# Mutating a nanobody against a GIY-YIG nuclease family protein

The target is a GIY-YIG nuclease family protein from an unclassified Mesorhizobium, possibly a single domain of it.

Target sequence: MRFYEYVYFIKPVGMDGPVKIGCTIDVQKRLRELEKSSPMQLEVAAFVRGGLGLERKLHAYFQASHSHGEWFHRSIALAHLIEKLRNGVAISDAIDLSGVKILRSGVLAASVRELRPDLFEVA

Starting nanobody, numbered sequentially along the chain: EVQLVESGGGVVQPGGSLRLSCVASRIDDDADLMAWYRQTPGNQRDWLATILYTGFTLYADSVKGRFTVSRDNAKNTVYLQMNSLRPEDTALYYCRDQSSPYWGQGTLVTVSS

Here is the predicted structure of the unmutated complex.
Amino acid sequence: MRFYEYVYFIKPVGMDGPVKIGCTIDVQKRLRELEKSSPMQLEVAAFVRGGLGLERKLHAYFQASHSHGEWFHRSIALAHLIEKLRNGVAISDAIDLSGVKILRSGVLAASVRELRPDLFEVA
Amino acid sequence: EVQLVESGGGVVQPGGSLRLSCVASRIDDDADLMAWYRQTPGNQRDWLATILYTGFTLYADSVKGRFTVSRDNAKNTVYLQMNSLRPEDTALYYCRDQSSPYWGQGTLVTVSS
Repeated sequence: MRFYEYVYFIKPVGMDGPVKIGCTIDVQKRLRELEKSSPMQLEVAAFVRGGLGLERKLHAYFQASHSHGEWFHRSIALAHLIEKLRNGVAISDAIDLSGVKILRSGVLAASVRELRPDLFEVA
Repeated sequence: EVQLVESGGGVVQPGGSLRLSCVASRIDDDADLMAWYRQTPGNQRDWLATILYTGFTLYADSVKGRFTVSRDNAKNTVYLQMNSLRPEDTALYYCRDQSSPYWGQGTLVTVSS
């Protein structure tokens, strides 16, 4: 039996955001852990197969909408990604991360933000 | 490659129940993310629910509370229990492994008096 890592998008129930973007091998356990320290009920908005590399690229891609920790405000781009993932669109088709680089120090650059800052405004 | 066969569709009155089945033709761990969709004529397929090999489930708001997805990994089978059926649930229902590009033929559910 193989196990898979998932990148998840978790948000408060009844709200559109903020959205936590993280990585886990056990989505159910991770949701329960997050709820223990949350004043709000949480739910999974979407998830996709992917590991720490994908998580890091997504964090860099959405950095302009960063709130705190691994939480991001719901931007237009993030809302579109979640919808596509819910509908079974493969991650490579749902978002273009080719302009995102992971540097030696972990600092990333994302060219899409420079061209379309409106996509990273809170929706 | 996974081949999936949906079954259990039929004609039912409003308020009734049906259980759909989705049987995978091979046994392996790759059938990890299984999902149900439905489609009405002239529309795109709508996602309804996803279930992981571990049993974790996620539901679309439109069916939460009325539909329950489950799986029996020993039988390579995923189920969709549909309760409190309404005429708007009339559709062709598909099961799909989300890691696969393949769609089955679907199973037709008709909700009418």

All structures and binding effects here are model predictions, and experiments might show something different.

1. The starting nanobody is the first reference. In its CDR2, T50 rests on target F47, and F56 on target V27, Q28 and V44. What does T50I+F56Y do? The predicted effect is strongly negative, and the variant has no reliable placement. Extra bulk at 50 or a hydroxyl near the two valines could be responsible, but the pair hides which.

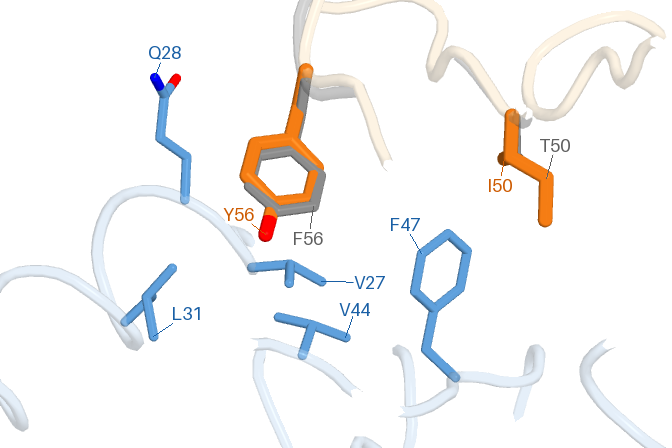
T50I+F56Y laid onto the earlier pose near target V27, Q28, V44 and F47, with old side chains gray, new ones orange and target residues blue. Dashes in these pictures mark polar contacts in a single prediction; the discussion ignores those that don't recur across predictions.

2. Binder L33, in CDR1, sits against Y6, F47 and R49 on the target's strands. How does L33F fare? Computed binding goes down, and the pose becomes uncertain. Both residues are hydrophobic, so the rigid, larger ring may simply not fit.

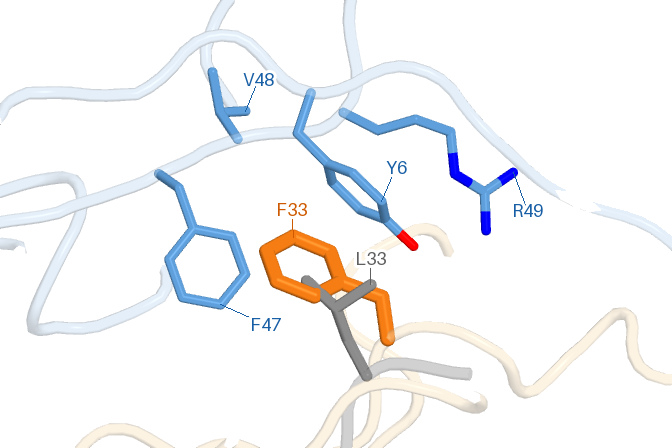
L33F beside target Y6, F47, V48 and R49.

3. In CDR1, D29 touches target M1 and hydrogen-bonds to the backbone of R2, while D30 hydrogen-bonds to target Y4 and, through its own backbone, to R49. What follows from D29T+D30N? The pair is predicted to impair binding, with no clear pose. Removing two negative charges near target arginines is a plausible cause, though neither mutation is tested alone.

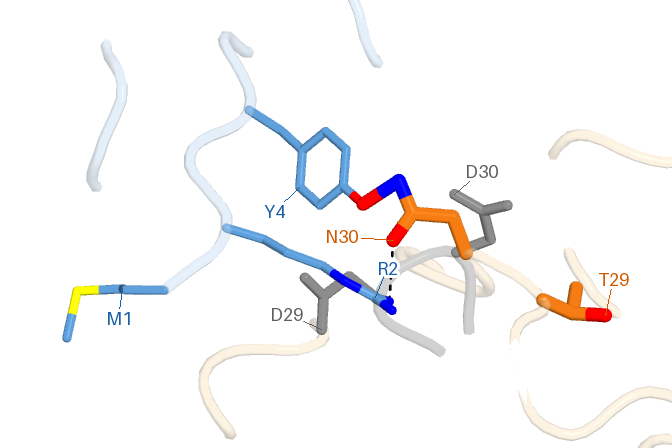
D29T+D30N near target M1, R2 and Y4.

4. Binder T50 contacts target F47, and R96 in CDR3 only grazes target G88. What is the effect of T50S+R96Y? The variant is expected to be a weaker binder and cannot be placed with confidence. Serine lacks threonine's methyl group and tyrosine replaces a charge with a ring, but their shares cannot be separated.

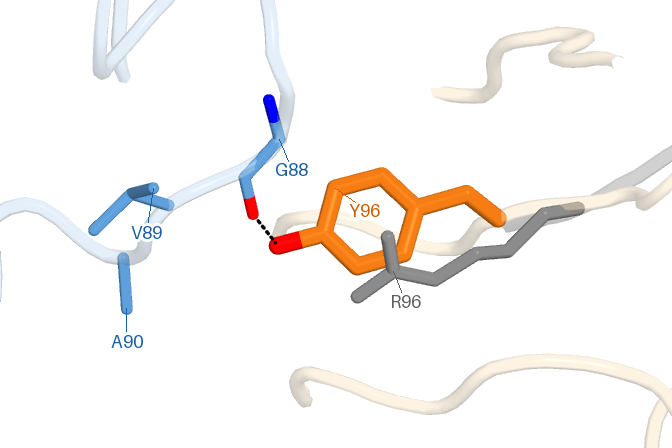
R96Y near target G88, V89 and A90.

5. D32 in CDR1 lies against target Y4 and R49, hydrogen-bonds to Y6 and forms a salt bridge with R49. What happens with D32Y? It is predicted to be highly deleterious, and no dependable pose emerges. Tyrosine cannot make the salt bridge and probably crowds a site suited to a short acid.

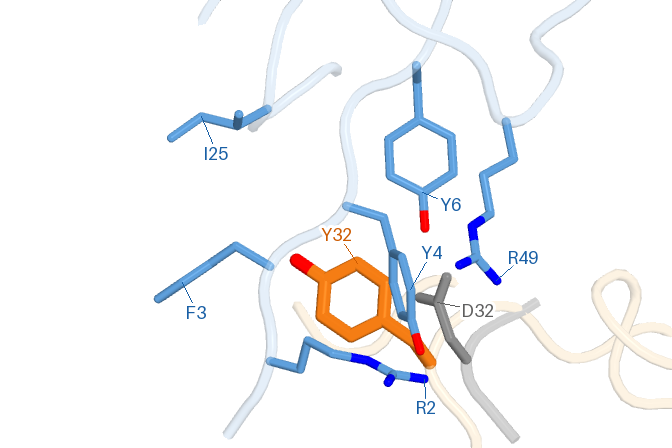
D32Y among target R2, Y4, Y6 and R49.

6. Binder D29 touches target M1 and hydrogen-bonds to the R2 backbone. What does D29I do? It is predicted to be neutral, and the reference is unchanged. I29 just brushes target R2, so the aspartate's contacts appear dispensable. That casts suspicion on D30N in round 3, without proving it responsible.

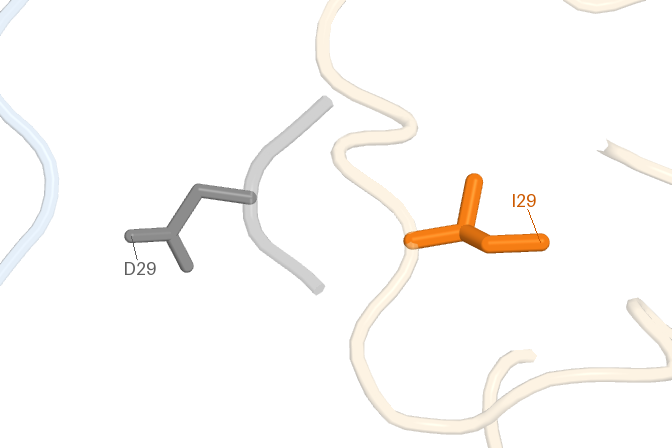
D29I, with the old binder laid onto the new pose and no target residue close enough to draw.

7. Binder D30 hydrogen-bonds to target Y4 and R49, and D32 engages Y4, Y6 and R49. How does D30R+D32R compare with the reference? Computed binding drops sharply, leaving no trustworthy pose. Together the mutations put two positive charges near target R2 and R49, where repulsion is likely.

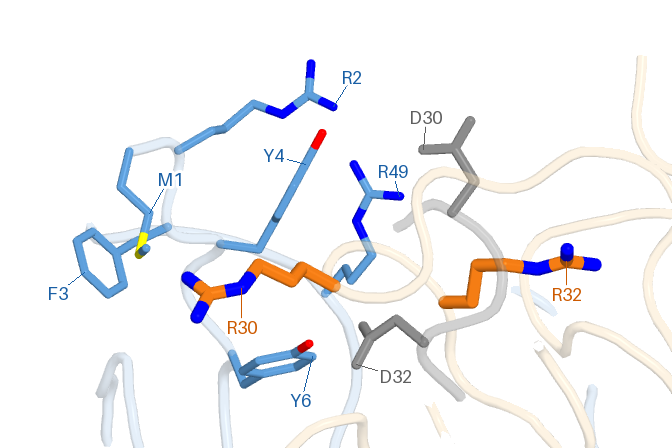
D30R+D32R near target R2, Y4, Y6 and R49.

8. Binder D32 holds target Y6 by a hydrogen bond and R49 by a salt bridge. What about D32Q? The variant is expected to be a much weaker binder, and its position is unresolved. Glutamine can hydrogen-bond but is longer and uncharged, so polarity alone seems insufficient here.

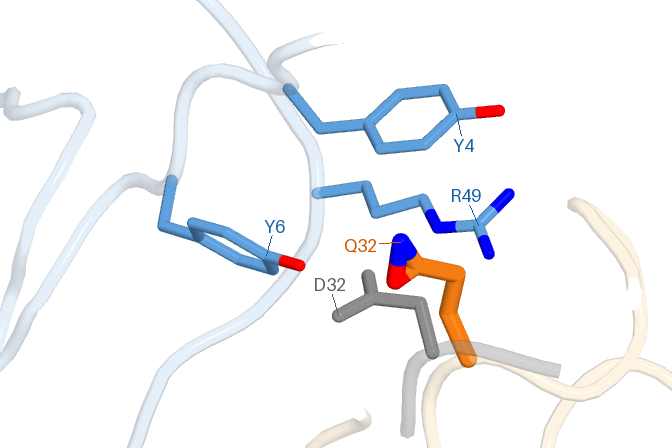
D32Q beside target Y4, Y6 and R49.

9. A31 in CDR1 has no steady contact with the target, and T50 in CDR2 leans on target F47. What comes of A31H+T50N? The pair is predicted to be beneficial and becomes the reference. H31 makes no lasting contact either, and N50 only skims F47. Elsewhere, binder D30 settles against target Y4 and the Y59 backbone hydrogen-bonds to target R86, while L33 leaves target Y6. A small shift in seating may explain the gain, but neither mutation can be credited individually.

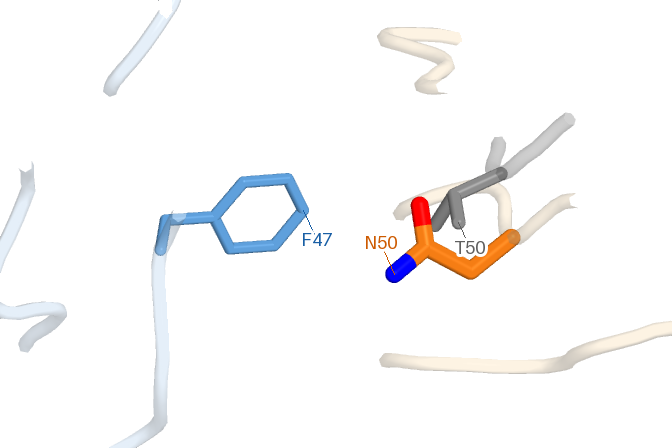
T50N beside target F47.

10. In CDR2, L52 lies against target Y6 and F47, and the Y59 backbone hydrogen-bonds to target R86. What does L52P+Y59P do? The predicted effect is severely negative, with no settled pose. Proline restricts the backbone and has no amide hydrogen to donate, so either mutation could distort this region.

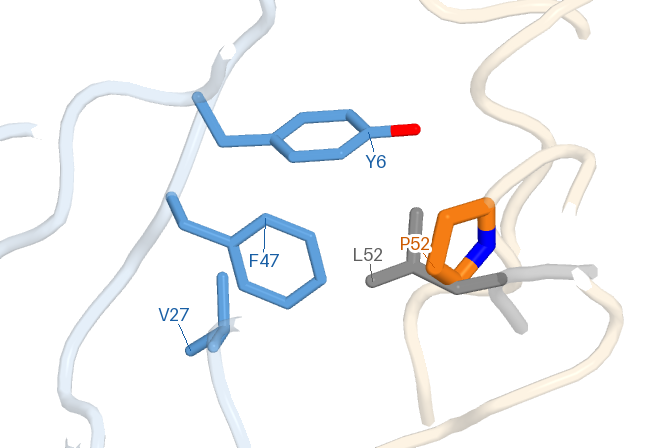
L52P near target Y6, V27 and F47.

11. Binder L52 contacts the rings of target Y6 and F47. How does L52T fare? It is predicted to improve binding and joins A31H+T50N in the reference. T52 keeps both contacts. Binder D30 trades its salt bridge with target R2 for one with R49 and loses its hydrogen bond to Y4, while binder Y53 leaves target M1. The smaller side chain may let the neighboring loops sit more comfortably.

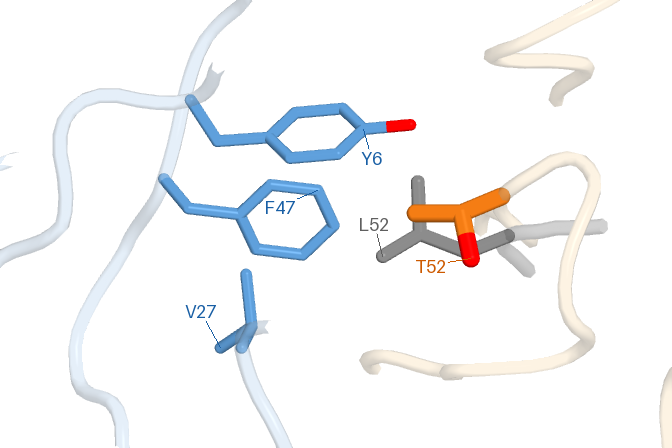
L52T near target Y6, V27 and F47.

12. In CDR2, Y53 rests on target R2 and Y4, whereas T54 makes no steady contact. What is the result of Y53A+T54E? Computed binding falls steeply. A53 loses hold of the target, and E54 only grazes target Y6 and I25. Binder D32 loses its hydrogen bond and packing with target Y6, though D30 regains its bonds to R2 and Y4. Removing the ring probably matters, but the added acid may contribute.

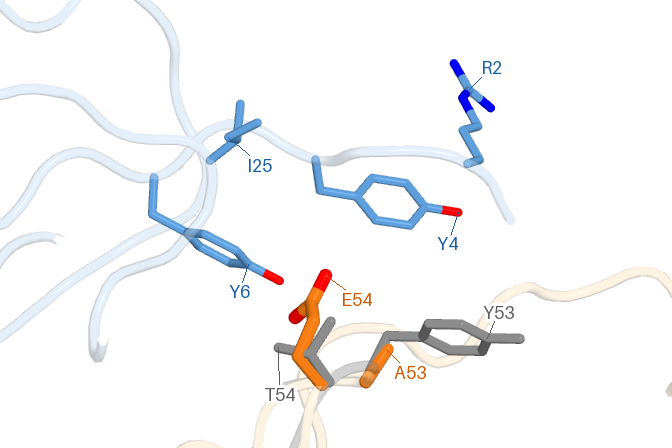
Y53A+T54E near target R2, Y4, Y6 and I25.

13. L58 in CDR2 sits on target F47. What does L58I do? It is predicted to be deleterious, although I58 touches both F47 and V44. Binder Y37 gains contacts with target N87 and G88 as W47 loses them, and D30 exchanges its R49 salt bridge for a hydrogen bond to Y4. Branching nearer the backbone may shift the binder, but the contacts give no clear explanation.

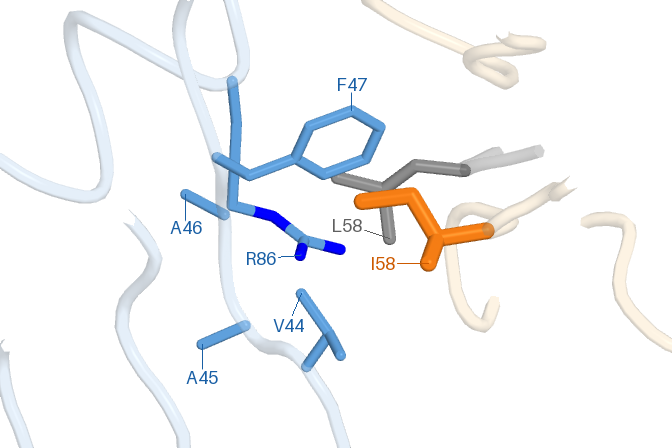
L58I near target V44, F47 and R86.

14. Binder Y53 lies against R2 and Y4 in the target's N-terminal loop. What happens with Y53Q? The variant is expected to be a weaker binder. Q53 makes only glancing contact with target R2, Y4 and Y6. Binder D30 loses its R49 salt bridge, and D32 shifts its packing from Y6 to R49. In line with round 12, a broad ring seems to suit this spot.

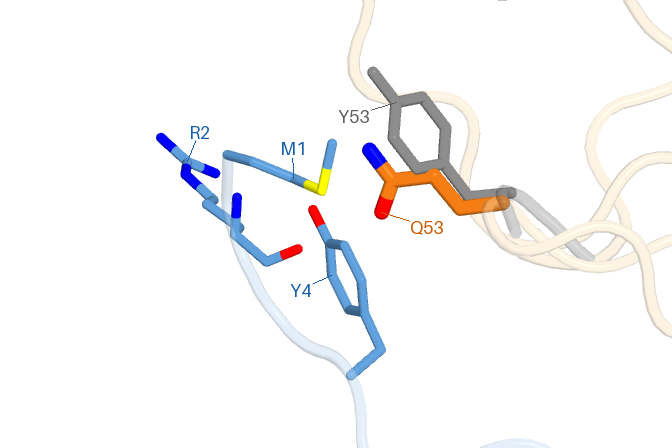
Y53Q near target M1, R2 and Y4.

15. Binder D32 engages target Y4, Y6 and R49, and L58 touches target F47. What follows from D32R+L58P? The pair is predicted to impair binding greatly, and no convincing pose is found. Arginine would face the like charge of R49, and proline could disturb the backbone at 58. Either might be enough.

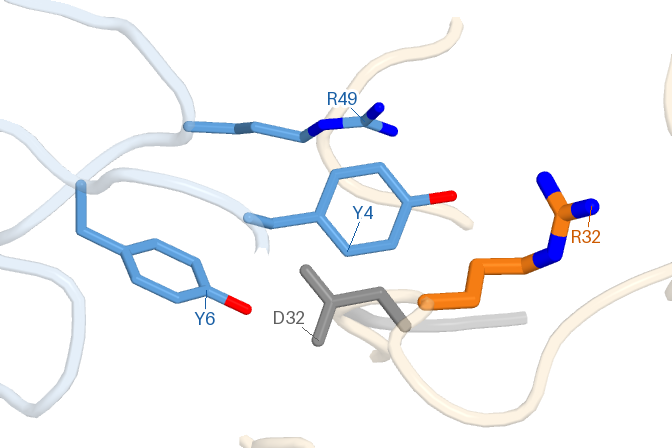
D32R beside target Y4, Y6 and R49.

16. Neither T54 in CDR2 nor S99 in CDR3 steadily touches the target. What does T54E+S99D do? The predicted effect is negative. E54 stays out of contact, while D99 lies against target R49 and forms a salt bridge with it, as does binder D97. Meanwhile D30 loses its own bridge to R49, and D32 its packing on target Y6. The acids may compete for one arginine, although a cost from T54E cannot be excluded.

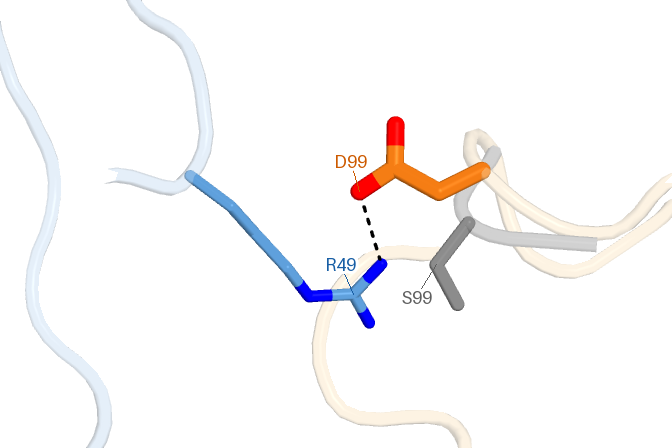
S99D beside target R49.

The best design is the reference from round 11, carrying A31H+T50N+L52T. It is expected to be a much stronger binder than the starting nanobody, and its modelled interface is moderately confident.

Final sequence: EVQLVESGGGVVQPGGSLRLSCVASRIDDDHDLMAWYRQTPGNQRDWLANITYTGFTLYADSVKGRFTVSRDNAKNTVYLQMNSLRPEDTALYYCRDQSSPYWGQGTLVTVSS

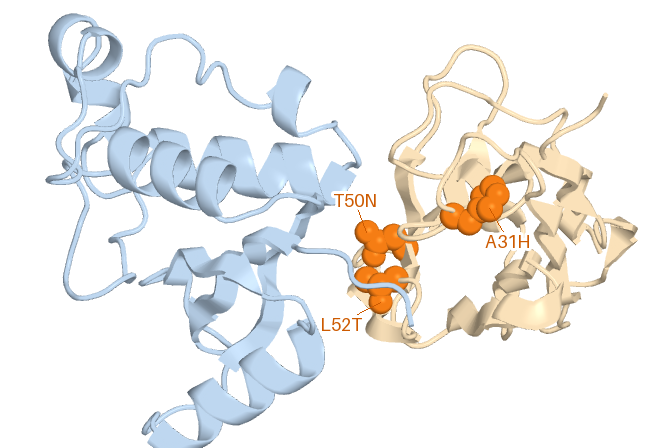
The final complex, with the target pale blue, the binder pale orange and the side chains that differ from the start as orange spheres.

The predictions favor a binder that brings short acids to the target's Y4, Y6 and R49. The clearest case is binder D32, which bonds to Y6 and R49 and fares poorly in every replacement tried. D30 also pairs with R49, whereas D29 appears dispensable. An aromatic ring is favored at 53, against target R2 and Y4.

Around target F47, the predictions favor modest, well-shaped side chains: leucine at 33 and 58, threonine at 52, and asparagine at 50, supported only in combination with H31. Binder F56 covers target V27, Q28, V44 and F47, while W47, the Y59 backbone and D61 hold the region around target R86, though none of these is tested alone.

The predictions argue against removing the charge at 32, putting a ring at 33, isoleucine at 58 or glutamine at 53. On the weaker evidence of paired mutations, they also discourage arginines facing the target's arginines, prolines in CDR2 and further acids crowding R49.